# Substitutions in a minibinder against acyl carrier protein

The target was acyl carrier protein from Pseudomonadota.

Target sequence: MDTTIDRLRLLLAKDYALDPAALALDAPLDSLGIDSLALAELMFTIEDEFEVAIPGDPVPLRTVGDVVDYIDALVAAKQAGGAVGGVDAARAASNP

Starting minibinder sequence: SPMEIKRAIKRELFRILRDRGVSPYIVRRARRLYRRVERKFERRGGRDRRYLLQLLLMLADAVAARLEEEYPDAHRDVARLARVIERILRQ

The two are predicted to dock like this:
Amino acid sequence: MDTTIDRLRLLLAKDYALDPAALALDAPLDSLGIDSLALAELMFTIEDEFEVAIPGDPVPLRTVGDVVDYIDALVAAKQAGGAVGGVDAARAASNP
Amino acid sequence: SPMEIKRAIKRELFRILRDRGVSPYIVRRARRLYRRVERKFERRGGRDRRYLLQLLLMLADAVAARLEEEYPDAHRDVARLARVIERILRQ
Repeated sequence: MDTTIDRLRLLLAKDYALDPAALALDAPLDSLGIDSLALAELMFTIEDEFEVAIPGDPVPLRTVGDVVDYIDALVAAKQAGGAVGGVDAARAASNP
Repeated sequence: SPMEIKRAIKRELFRILRDRGVSPYIVRRARRLYRRVERKFERRGGRDRRYLLQLLLMLADAVAARLEEEYPDAHRDVARLARVIERILRQ
């Protein structure tokens, strides 16, 4: 399981009892029954699972693909900038 | 101090939920998220005030959004709390 989407699908299937086949990139999170509390829980879990720092500012995430892109940006920023407050590095990585 | 801010925001959030009669299910989920805020804050050294406020803002915004349809008065009060956190964060 090398891709972000595959790891996210396993996480969602395990923790939210969702069918991995229903987790297409264009699937809206609310259509999967993920309310605001579940999304916040998911963000905290992503921070732990992918060893990234989630920025404090809310980011509008509507679909599974939005979450994947967000994780990928945070991971890329962590690898480029080391462990120092990934927020700044994640922002810089998302601007190229 | 970060500990005083953390305790004040916790106290105010859960007082709102209690006073507005929010269901025990939602209260338990909010409390679980708050405990994760505490753990994350401590794992980052327990002194990063900005990080703590960012986590608390995410918690308050998530709770406010969950309350919007079922508990509009609670939603309004929690949204106001989120705005207070945001103002402190910008200082």

All structures and effects described here came from computation, and none was measured in an experiment.

1. Tyr71Asn/Val84Ala/Glu86Arg was predicted to be advantageous. None of these binder positions touched the target steadily before or after, and binder Arg36 lost a hydrogen bond to the target's Phe44 backbone, so the contacts did not explain the gain. Added positive charge may have suited the acidic target. This candidate became the parent sequence.

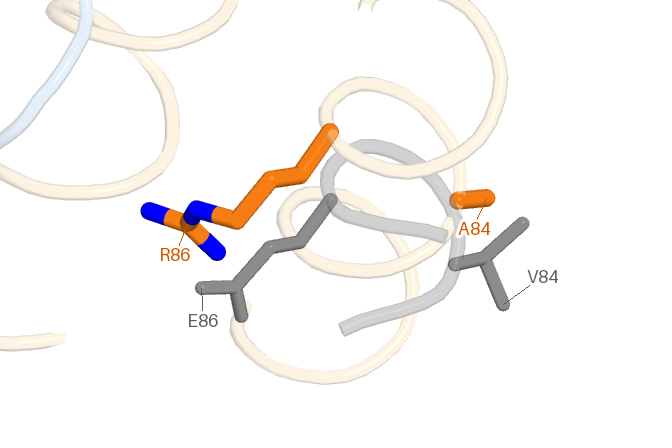
Glu86Arg and Val84Ala, with old side chains gray and new ones orange; target residues, blue in the other close-ups, are too distant to appear. Dashes in these pictures mark polar contacts in a single prediction; the text follows the consensus of the predictions, so the two can differ.

2. Arg29Trp/Arg36Ile was predicted to be severely damaging, and no reliable binding arrangement emerged. In the parent, Arg29 formed a salt bridge with target Asp35, while Arg36 paired with target Glu41 and Asp48 and hydrogen-bonded to Thr45. Neither hydrophobic replacement could offer that charge pairing.

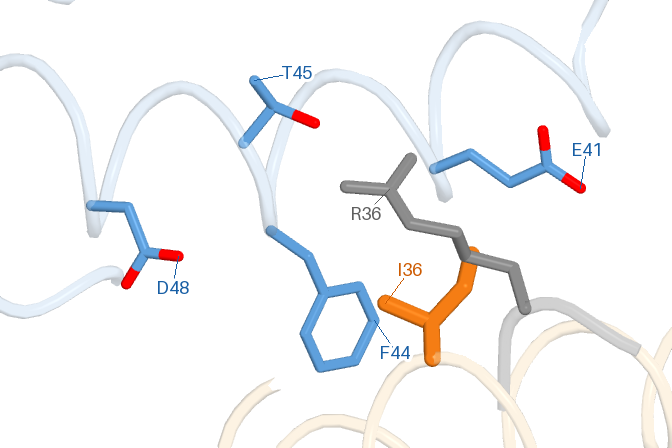
Arg36Ile with target Glu41, Phe44, Thr45 and Asp48.

3. For Arg36Asp/Lys40Phe/Ala62Leu, the prediction was also severely damaging, with the binder's placement uncertain. Binder Arg36 and Lys40 had together engaged target Glu41, Glu47 and Asp48, a patch likely to repel aspartate. Leucine may also have been too bulky where Ala62 had nestled against target Ser36 and Leu37.

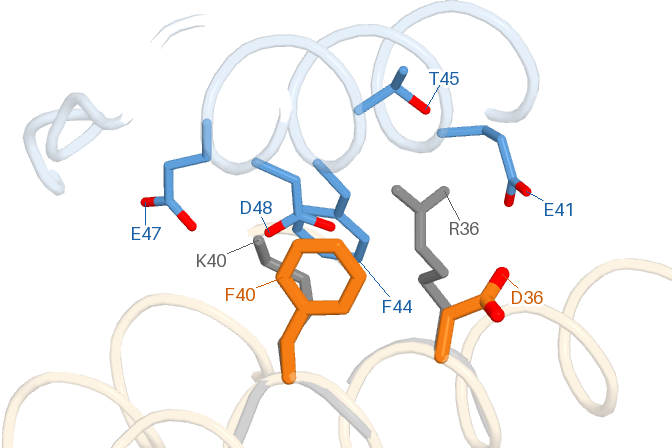
Lys40Phe and Arg36Asp, overlaid on the parent's pose, with target Glu41, Phe44, Thr45, Glu47 and Asp48.

4. Arg32Lys/Tyr51Leu/Ala62Val was predicted to be damaging. Lys32 settled against target Glu41 and Val62 reached target Ala40, but Leu51 lost the tyrosine's hydrogen bond to target Glu47. The binder shifted: its Val37 left target Phe44, and its Arg29 switched from target Asp35 to Glu41. The added contacts apparently did not compensate.

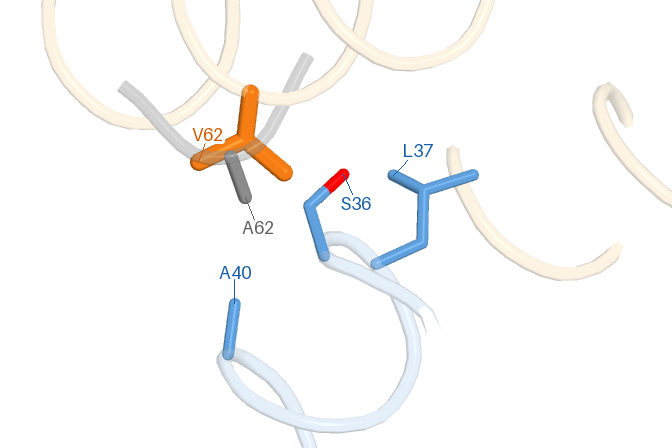
Ala62Val with target Ser36, Leu37 and Ala40.

5. Arg36Leu/Val37Leu/Arg43His was predicted to be damaging. Both new leucines lay against target Phe44, but position 36 gave up its bonds to target Glu41, Thr45 and Asp48, and His43 lost the arginine's salt bridge to Asp48. This suggested that packing alone could not replace the polar network of Arg36.

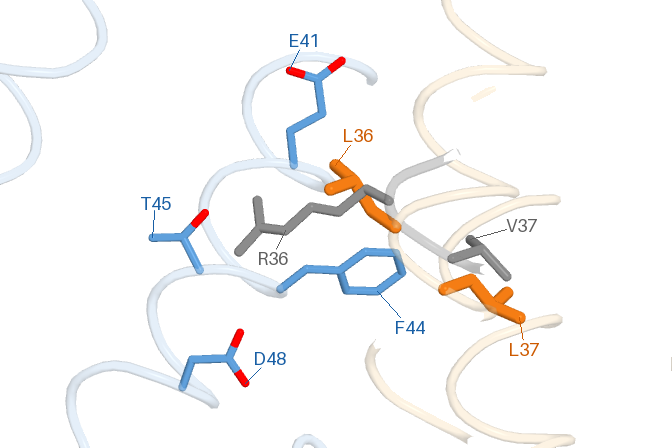
Arg36Leu and Val37Leu with target Glu41, Phe44, Thr45 and Asp48.

6. Leu33His/Lys40Leu/Met58Phe was predicted to be highly damaging and yielded no dependable model of the complex. Binder Leu33 had covered target Ala40, Glu41 and Phe44, and Met58 had fitted against target Met43, Phe44 and Ile54. Polarity at one site, a rigid ring at the other or the loss of Lys40's charge could each have contributed.

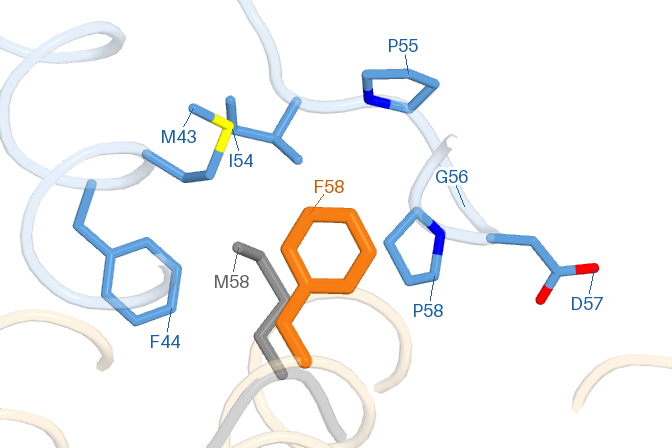
Met58Phe with target Met43, Phe44 and the Ile54 to Pro58 loop.

7. Tyr51Phe/Ala65Ser was predicted to be damaging. Position 65 only grazed target Ser36 in either form. Phe51, lacking the hydroxyl, no longer held target Glu47, and binder Lys40 lost its bonds to target Asp48 and the Phe44 backbone. The hydroxyl had plausibly helped organize this polar edge.

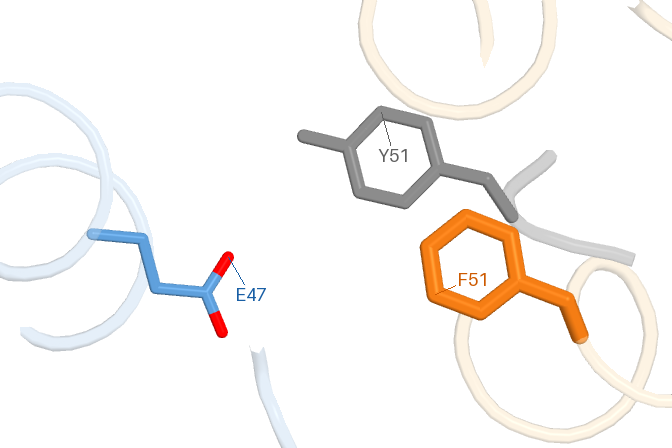
Tyr51Phe with target Glu47.

8. A damaging effect was predicted for Arg29Leu/Val63Leu. Both leucines rested on target Leu37, which Val63 had only brushed, while the salt bridge from position 29 to target Asp35 disappeared. The contacts could not show whether the cost came from leucine at 29 or extra bulk at 63.

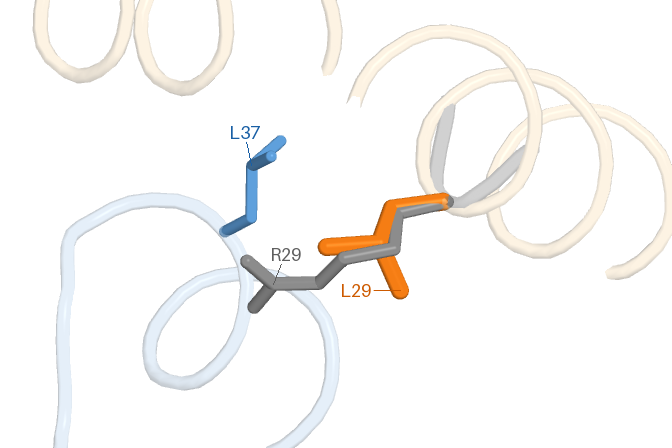
Arg29Leu with target Leu37, the parent binder overlaid on the new pose.

9. Arg43Ala/Gln54Ile was predicted to be advantageous. Ala43 gave up a salt bridge to target Asp48, which was therefore dispensable here, perhaps because binder Arg36 and Lys40 also served that residue. The new Ile54 packed against target Gly56, which glutamine had scarcely reached; glycine leaves room for a neighbor to approach the backbone. Both substitutions entered the parent sequence.

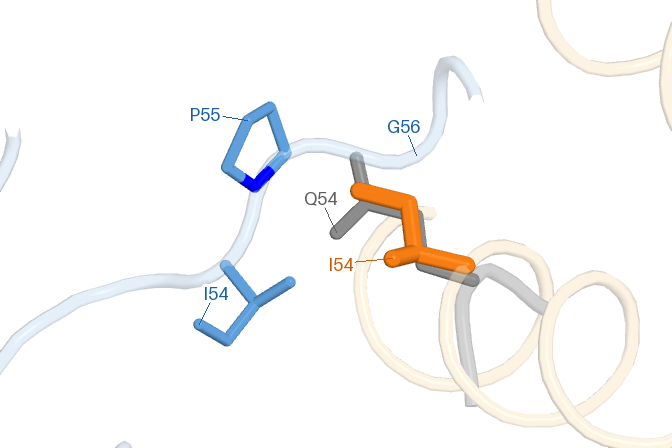
Gln54Ile with target Ile54, Pro55 and Gly56.

10. Met58Val/Asp61Asn/Arg90His was predicted to be advantageous. Val58 kept target Phe44 and traded target Met43 and Ile54 for Ala40 and Gly56. Unlike the aspartate, Asn61 engaged the target, hydrogen-bonding to the Gly56 backbone and lying against Pro58, as suits a neutral amide that can donate hydrogen bonds. Binder Arg86 now met target Asp57, which His90 grazed, although binder Ile54 left Gly56. A closer fit to this loop probably helped, and the candidate became the parent sequence.

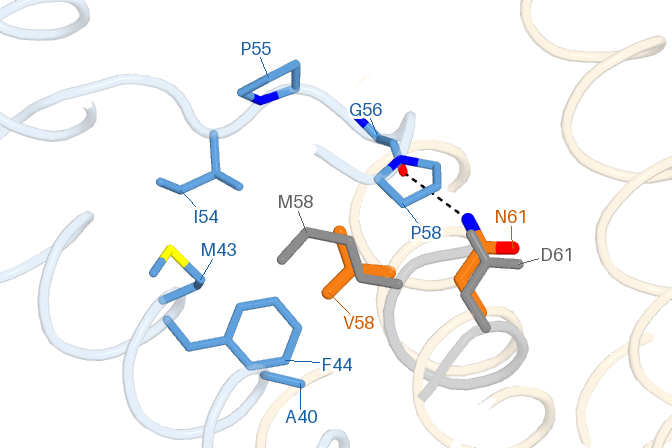
Met58Val and Asp61Asn with target Ala40, Met43, Phe44, Gly56 and Pro58.

11. Arg29Leu/Lys40Leu/Arg44Leu was predicted to be strongly damaging. The binder adopted a different pose, with Leu29 off the target and Leu40 and Leu44 against a hydrophobic patch around target Met43. Salt bridges to target Asp35, Glu47 and Asp48 had gone with the replaced side chains, suggesting that charge had helped position the helix.

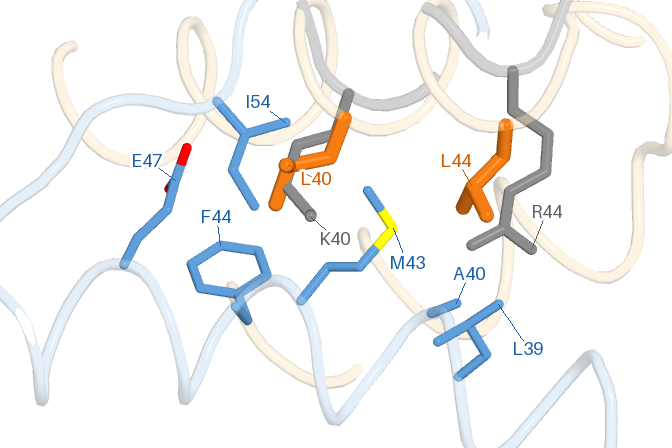
Lys40Leu and Arg44Leu with target Ala40, Met43, Phe44, Glu47 and Ile54, the parent binder overlaid on the new pose.

12. Arg29Glu/Tyr34Met was predicted to be tolerated, with little net change, and was not carried forward. Glu29 still lay on target Leu37 but could not pair with Asp35, while position 34 made no lasting contact in either form. That salt bridge thus seemed nonessential, and its loss alone was a poor explanation for candidate 8.

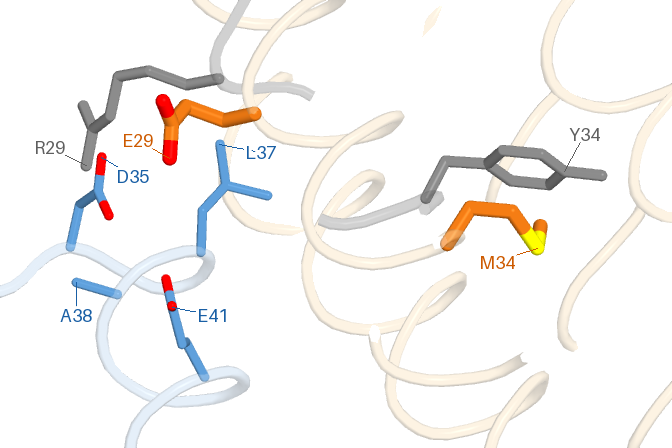
Arg29Glu and Tyr34Met with target Asp35, Leu37, Ala38 and Glu41.

13. Arg32Val/Val37Gln/Ile54Leu was predicted to be severely damaging. Val32 lost the salt bridge to target Glu41, Gln37 put a polar group against target Phe44, and Leu54 loosened the contact with target Pro55. Binder Arg36 also lost its packing on Phe44 and its hydrogen bonds to Thr45 and the Glu41 backbone, so the harm may have spread through neighboring residues.

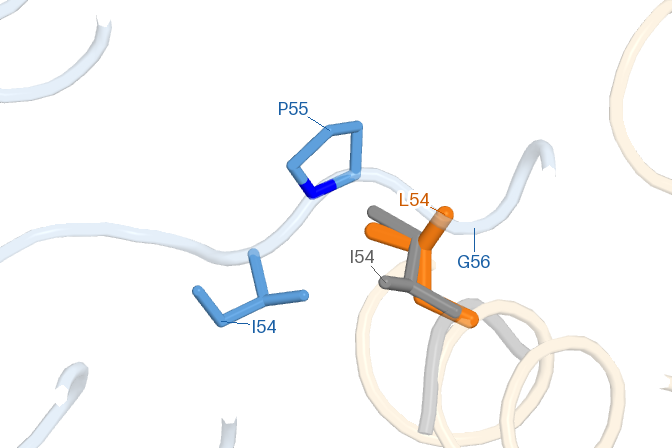
Ile54Leu with target Ile54, Pro55 and Gly56.

14. For Arg29Tyr/Leu33Asp/Arg86Trp, a strongly damaging effect was predicted. The binder docked differently, with Tyr29 out of contact and Trp86 hydrogen-bonding to target Asp57 in place of a salt bridge. Asp33 lay by target Leu37, away from the Ala40, Glu41 and Phe44 surface that leucine had covered. Burying a carboxylate there would probably have been costly.

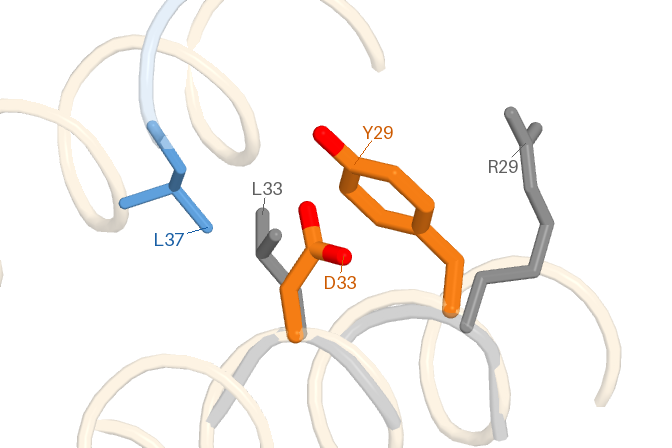
Leu33Asp and Arg29Tyr with target Leu37, the parent binder overlaid on the new pose.

15. Arg29Phe/Val58Glu/Ala62Val was predicted to be highly damaging, leaving no trustworthy pose. Glu58 introduced charge where valine had met target Ala40, Phe44 and Gly56, a likely mismatch. The candidate also enlarged the closely fitted Ala62 and removed Arg29's pairing with target Asp35, so no single cause was established.

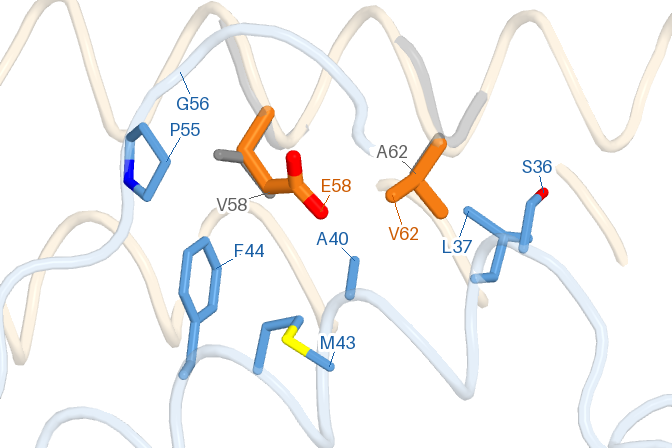
Val58Glu and Ala62Val, overlaid on the parent's pose, with target Ser36, Leu37, Ala40, Phe44 and Gly56.

16. Leu33Asp/Arg66Tyr was predicted to be severely damaging. Again the binder docked differently, and Asp33 ended up beside target Leu37. Tyr66 retained none of the arginine's contacts with target Asp35, Ser36 and Leu37. The resemblance to candidate 14 pointed toward Asp33, although it was never tested alone.

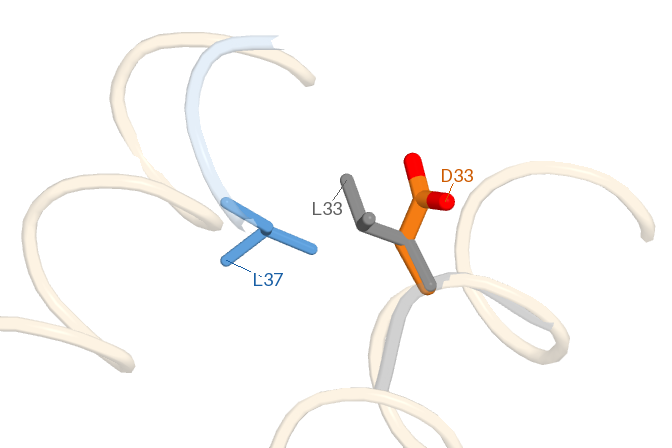
Leu33Asp with target Leu37, the parent binder overlaid on the new pose.

17. Leu55Tyr/Val63Thr was predicted to be tolerated, leaving the parent sequence in place. Tyr55 kept the contact with target Phe44 and hydrogen-bonded to target Glu47, while binder Tyr51 let go of Glu47 and Lys40 lost its bond to the Phe44 backbone. One tyrosine seemed to have taken over from the other. Thr63, like valine, only skimmed target Leu37.

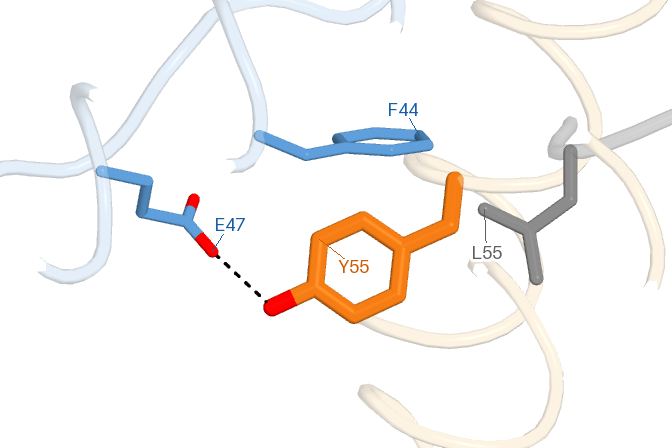
Leu55Tyr with target Phe44 and Glu47.

18. Lys40Val/Arg66Phe/Arg86Lys was predicted to be damaging. Lys86 preserved the salt bridge to target Asp57. Val40 and Phe66 still packed against the target but lost salt bridges, the former to Glu47 and Asp48 and the latter to Asp35. Binder Arg36 also released Asp48. Again, packing appeared insufficient without charge pairing.

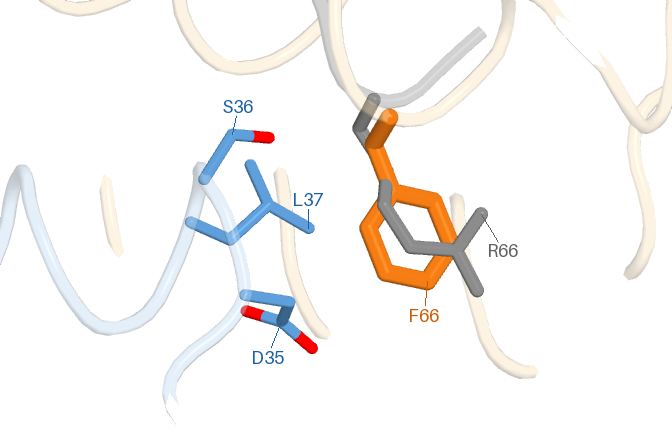
Arg66Phe with target Asp35, Ser36 and Leu37.

The best design was candidate 10, which also carried the substitutions of candidates 1 and 9. It was predicted to be far better than the starting minibinder, with a confidently modelled interface.

Final sequence: SPMEIKRAIKRELFRILRDRGVSPYIVRRARRLYRRVERKFEARGGRDRRYLLILLLVLANAVAARLEEENPDAHRDVARLARAIRRILHQ

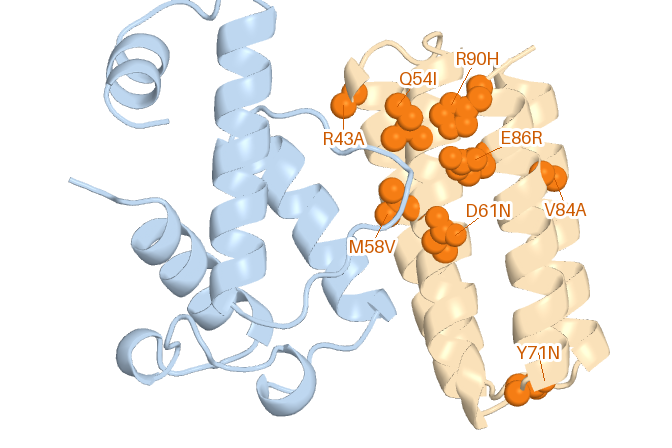
The final complex, with the target pale blue, the binder pale orange and side chains that differ from the start as orange spheres.

Overall, the predictions favored a hydrophobic center bordered by positive charge, though substitutions came in groups and individual roles remained inferences. Binder Leu33, Val37, Leu55 and Val58 covered target Phe44 and its surroundings, with tyrosine tolerated at 55. Binder Arg32, Arg36 and Lys40 engaged target Glu41, Glu47 and Asp48, supported by a tyrosine hydroxyl on Glu47. Small Ala62 and positively charged Arg66 suited the target's Asp35 to Leu37 stretch, while Ile54, neutral Asn61 and Arg86 suited its Pro55 to Pro58 loop. The salt bridges from binder positions 29 and 43 appeared dispensable. The predictions argued against acidic or polar side chains at binder positions 33, 37 and 58, anything larger than alanine at 62, and giving up the positive charge at 36, 40 or 66.